Tuning an antibody against ClpS

The starting design is an antibody Fv, a paired VH and VL, modeled against a mostly helical patch of the ATP-dependent Clp protease adapter protein ClpS from an unclassified Candidatus Pelagibacter. Every structure here is a computed model of target and binder, and every outcome is a prediction rather than a measurement.

Target sequence: MNNLLKLPKNIRKKKINAPKKIALYLLNDDFTSMDFVVKILIMYFNKHNHEAEKLMIKVHTYGKALCGIYSLDIGITKRNAVNKYSRDNSYPLKCISKKI

Starting design: VH: EVQLQQSGAELVKPGASVKISCKASGYTFTKASMNWVKQSRGKSLEWIGYIFPVLDRTNYNQRFKGKATLTVDKSSSTAYIQLNSLTSEDSAVYYCARSTLDPDKGMDYWGQGTSVTVSS VL: DIVMTQTTSSLSASLGDRVTISCRASQDISQFLNWYQQKPDGTVKLLLYYASKLQSGVPSRFSGSGSGTDYSLTISNLEPEDIATYYCQQEIGYPFTFGGGTKLEIK

Residues are numbered sequentially along each chain, not by an antibody scheme, and binder residues carry a VH or VL label. In CDR-H2, VH Phe52 lies against target Glu53, Lys54 and Ile57, while VH Arg57 forms salt bridges with target Asp35 and Glu53. The CDR-H3 backbone hydrogen-bonds to target Lys54, and CDR-L3 gathers around target His48, Asn49 and His50.

In the first trial, introducing VL Y94D into the binder raises its predicted affinity for the target. In CDR-L3, VL Tyr94 rests against target Asn49 and His50 and hydrogen-bonds to the histidine. Aspartate keeps only the packing against His50. A small acidic group may suit that polar neighborhood, but the contacts alone do not explain the gain. This variant becomes the running best.

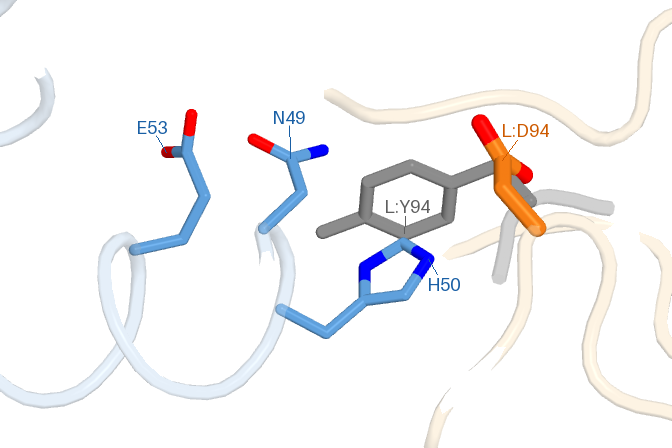
VL Y94D, with the old side chain in gray, the new one in orange, and target Asn49, His50 and Glu53 in blue. Each close-up shows one of several predicted models, with close polar atoms joined by dashes; the text follows the consensus of the predictions, so the two can differ.

Benchmarked against the running best, the VL Q31K variant ranks about equally for predicted binding. Neither glutamine nor lysine at this CDR-L1 position makes a lasting contact with ClpS, so the added charge probably has little to act on. Glutamine stays.

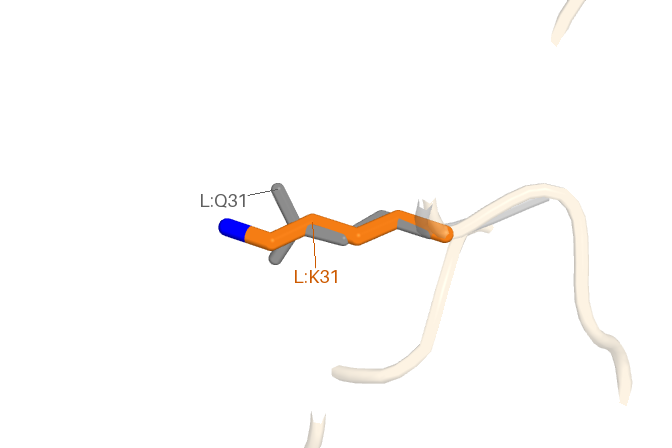
VL Q31K, with no target residue near enough to be drawn.

Summary for VH K31I/L55F: a large predicted setback. In CDR-H1, VH Lys31 touches target Tyr62, whereas isoleucine touches Thr61. In CDR-H2, phenylalanine keeps the contacts of VH Leu55 with target Met34, Ile57 and His60. VH Tyr50 gains a hydrogen bond to target Glu53, but VH Val54 loses target His60 and Thr61. The bulkier ring may displace its neighbor, though either mutation could be responsible. Both are dropped.

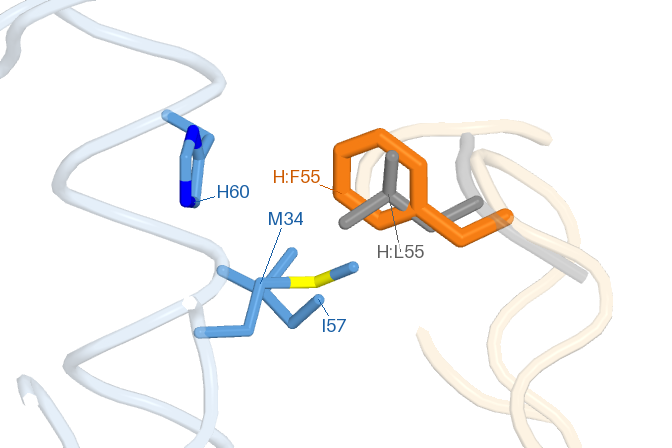
VH L55F beside target Met34, Ile57 and His60.

Introducing VH K31L lowers the binder's predicted affinity. Leucine keeps the contact with target Tyr62 and adds Thr61, which VH Val54 no longer reaches. One reading is that this spot prefers a long side chain with a charged tip to a branched, greasy one. Lysine remains.

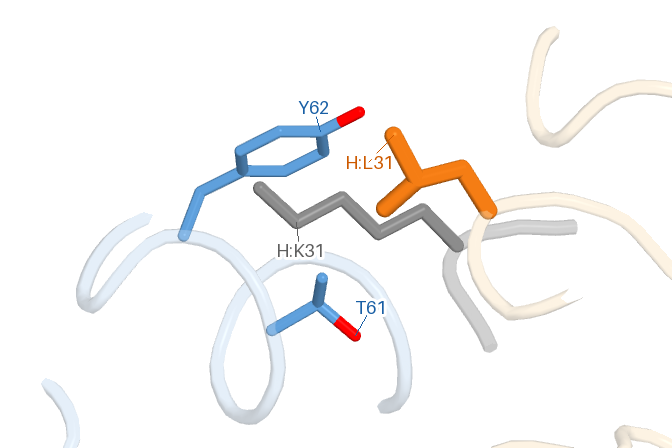
VH K31L beside target Thr61 and Tyr62.

Against the running best, the VH V54M variant ranks lower for predicted binding. Valine sits against target Ile57, His60 and Thr61, and methionine gives up Ile57. A new hydrogen bond from the VL Gly93 backbone to target His50 does not make up the difference. Compact valine probably fits this helix surface better than a long, flexible chain, and it is retained.

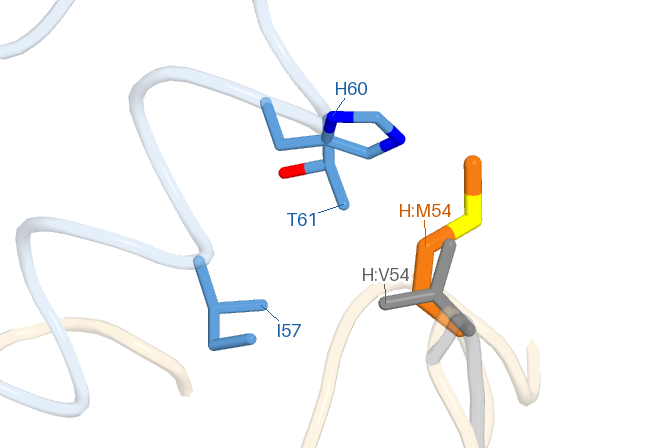
VH V54M with target Ile57, His60 and Thr61.

Summary for VH F52M: a large setback in predicted binding. Methionine still meets target Lys54 and Ile57 but loses Glu53. A flat ring can lie across the carbon stems of glutamate and lysine as well as the isoleucine, and a thin chain probably cannot cover the same surface. The mutation is discarded.

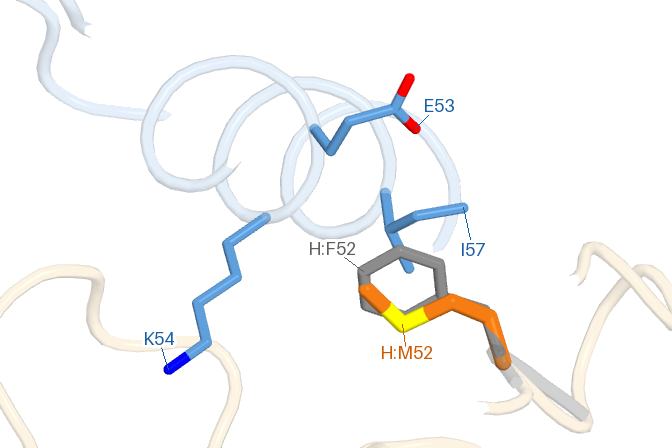
VH F52M with target Glu53, Lys54 and Ile57.

Introducing VH F52L sharply lowers predicted affinity. The model gives no reliable placement for this variant, so there are no new contacts to compare with those of the ring. Together with the methionine result, this suggests that the position needs phenylalanine's size and shape as well as its hydrophobicity. VH Phe52 stays.

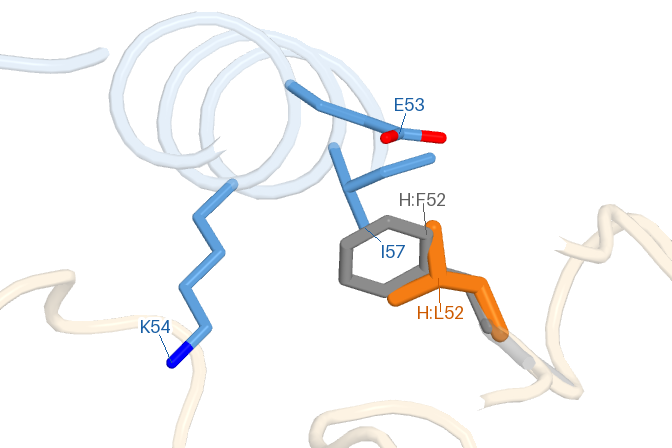
VH F52L with target Glu53, Lys54 and Ile57.

Benchmarked against the running best, VL G93Y/F96Y ranks about equally for predicted binding. Both positions lie in CDR-L3. VL Gly93 only grazes target His50, and its replacement leans on His48, while either ring at VL position 96 meets His50. Elsewhere, target Thr61 passes from VH Val54 to VH Lys31, VH Pro103 loses target Leu55, and the VH Lys105 backbone loses its hydrogen bond to target Lys54. Gains and losses may cancel, and neither mutation is kept.

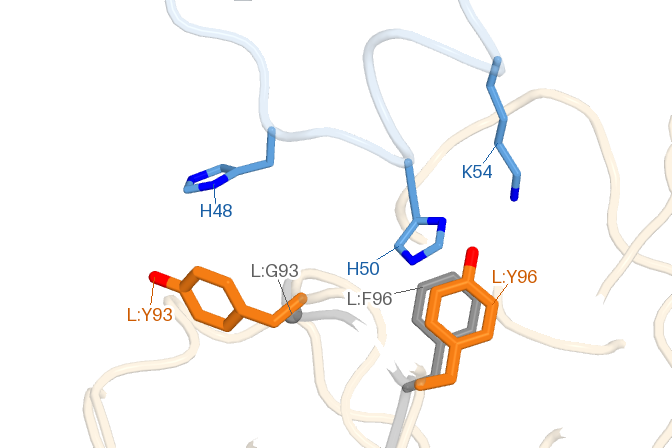
VL G93Y/F96Y near target His48, His50 and Lys54.

Summary for VL F96Y alone: a neutral change in predicted binding. The ring still rests on target His50, the same VH contacts shift as in the previous trial, and the VL Gly93 backbone gains a hydrogen bond to His50. The added hydroxyl seems tolerated without offering a net benefit, so the running best is unchanged.

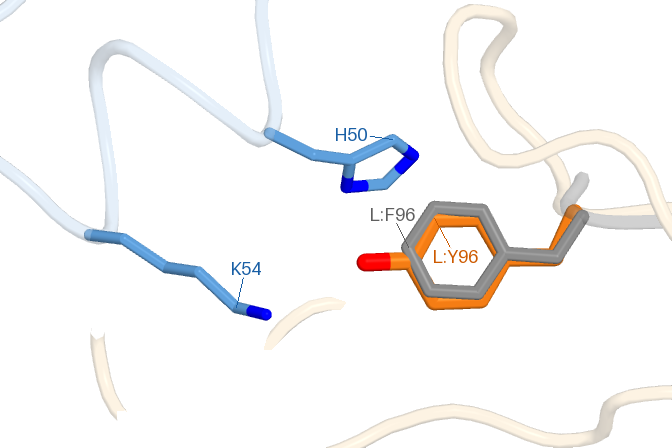
VL F96Y near target His50 and Lys54.

Introducing VH K31R keeps predicted affinity about where it is. Arginine lies against target Tyr62 just as lysine does. Both are long and positively charged, which fits the preference suggested by the leucine trial. With nothing gained, lysine stays.

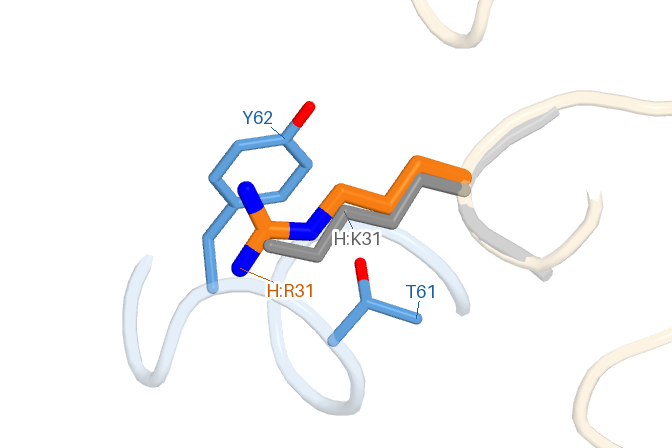
VH K31R beside target Thr61 and Tyr62.

Compared with the running best, the VH P103Y/VL F96L variant ranks higher for predicted binding. In CDR-H3, VH Pro103 touches target Glu51 and Leu55, and tyrosine keeps only Glu51. VL Leu96 takes over the phenylalanine's contact with target His50. The VL Gly93 backbone gains a hydrogen bond to that histidine, target Thr61 passes from VH Val54 to VH Lys31, and VH Lys105 loses its backbone bond to target Lys54. These shifts resemble those of a neutral trial, so they do not explain the gain, and neither mutation can be credited alone. Both carry forward.

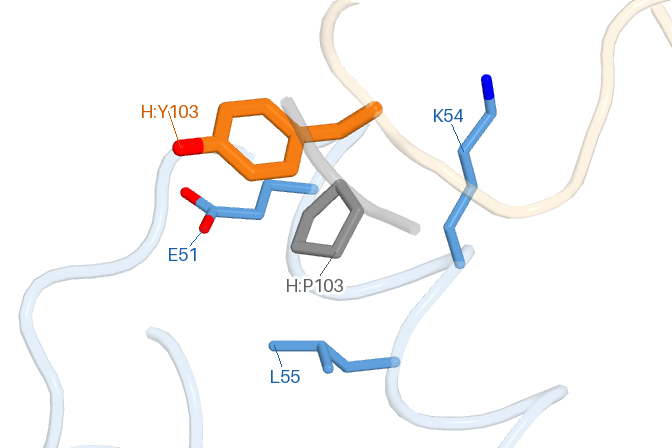
VH P103Y with target Glu51, Lys54 and Leu55.

Summary for VH Y103F: a predicted improvement. Where tyrosine touches only target Glu51, phenylalanine also reaches His48 and His50. Without a hydroxyl that needs water or a polar partner, the ring may settle more closely against the histidines. VH Phe103 joins the running best.

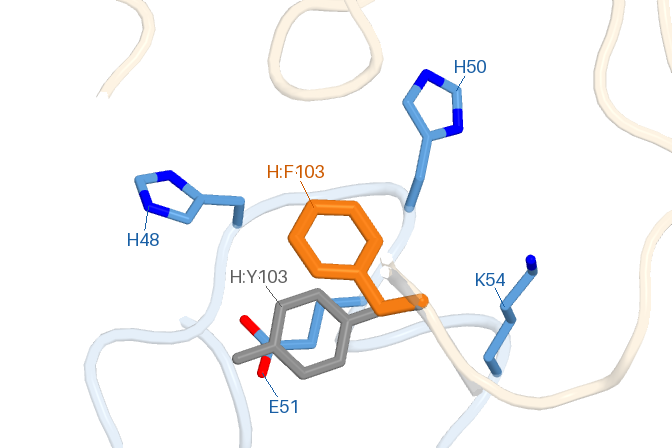
VH Y103F with target His48, His50, Glu51 and Lys54.

Introducing VH D56G/F103L lowers predicted affinity. VH position 56, in CDR-H2, has no stable contact with the target as either aspartate or glycine. VH Leu103 keeps target Glu51 but trades His48 and His50 for Lys54 and Leu55. VL Phe32 picks up target Glu51, while VH Asp102 loses a salt bridge that it makes with target Lys58 in the running best. Losing the ring is a plausible cause, although glycine could also loosen CDR-H2. Neither mutation is kept.

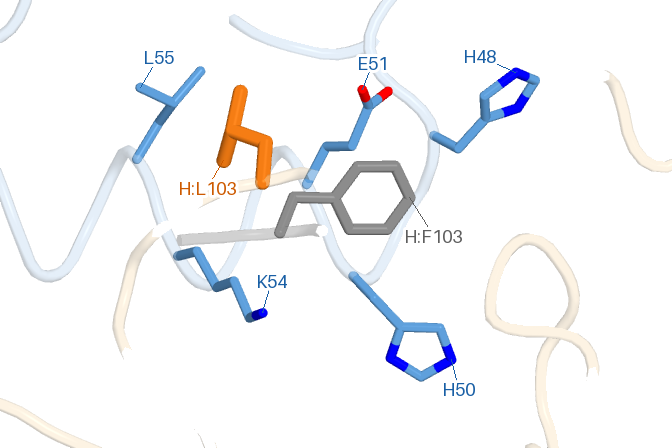
VH F103L among target His48, His50, Glu51, Lys54 and Leu55.

Benchmarked against the running best, VH D102G ranks far lower for predicted binding. The backbone hydrogen bond to target Lys54 survives, but glycine has no carboxylate to pair with Lys58. Next door, VH Phe103 comes away from target His48 and His50. The aspartate probably supplies charge pairing and also helps hold CDR-H3 in shape, and it stays.

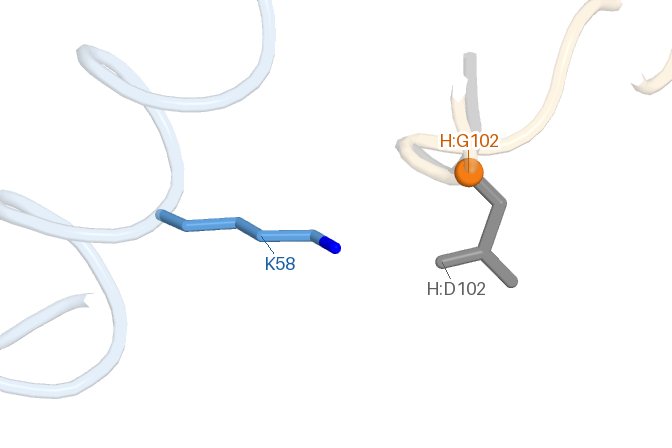
VH D102G beside target Lys58.

Summary for VH R57A/VL L96Y: a large predicted setback. VH Arg57 lies against target Met34 and Met56 and pairs with Asp35 and Glu53, and alanine keeps none of this. VL Tyr96 touches target His50 as leucine does. New hydrogen bonds link VH Tyr50 to target Glu53 and VH Asn59 to target His50, but VH Phe103 loses the histidines. Removing a positive charge from an acidic patch is the likelier cause, though this trial does not separate the mutations. Both are dropped.

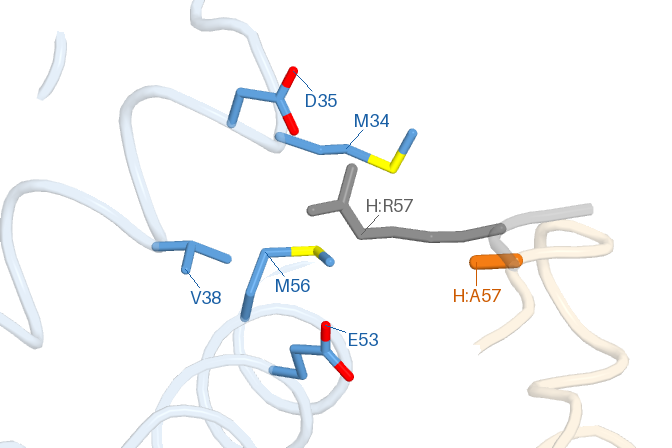
VH R57A with target Met34, Asp35, Val38, Glu53 and Met56.

Introducing VH L55E lowers predicted affinity. Glutamate keeps the leucine's contacts with target Met34 and His60 and adds a hydrogen bond to the histidine, but it loses Ile57. That bond probably does not repay the cost of placing a charge on a largely nonpolar patch. Leucine remains.

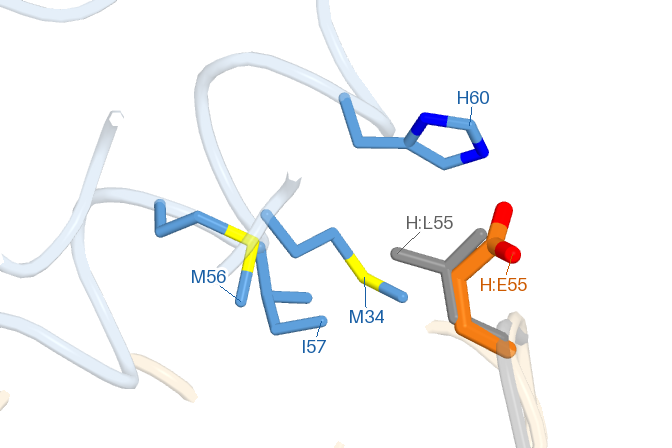
VH L55E with target Met34, Met56, Ile57 and His60.

The best design overall is the one reached with VH Y103F. It differs from the start by VH P103F and VL Y94D/F96L, ranks far above it for predicted binding, and has a confidently modeled interface.

Final design: VH: EVQLQQSGAELVKPGASVKISCKASGYTFTKASMNWVKQSRGKSLEWIGYIFPVLDRTNYNQRFKGKATLTVDKSSSTAYIQLNSLTSEDSAVYYCARSTLDFDKGMDYWGQGTSVTVSS VL: DIVMTQTTSSLSASLGDRVTISCRASQDISQFLNWYQQKPDGTVKLLLYYASKLQSGVPSRFSGSGSGTDYSLTISNLEPEDIATYYCQQEIGDPLTFGGGTKLEIK

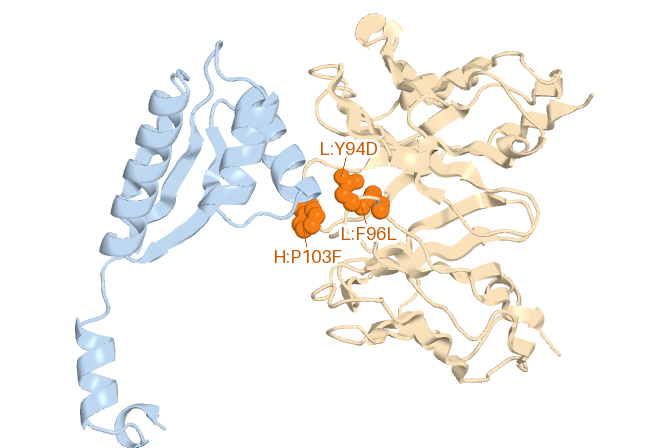
The whole final complex, with ClpS in pale blue, the binder in pale orange, and the side chains that differ from the start as orange spheres.

For this face of ClpS, the predictions favor aromatic rings backed by well-placed charges. The rings are VH Phe52, across target Glu53, Lys54 and Ile57, and VH Phe103, against target His48, His50 and Glu51. The charges are VH Asp102, opposite target Lys58, and probably VH Arg57, between target Asp35 and Glu53. The CDR-H3 backbone adds hydrogen bonds to target Lys54.

Around that core, the models favor compact nonpolar side chains at VH Val54 and Leu55, lysine or arginine at VH position 31, and VL Asp94 beside target His50. VL Leu96 fits there too, though its own contribution is untested. They argue against swapping VH Phe52 for a nonaromatic chain, lengthening VH Val54, putting an acid at VH position 55, making VH position 31 greasy, or stripping away the side chains that form the salt bridges.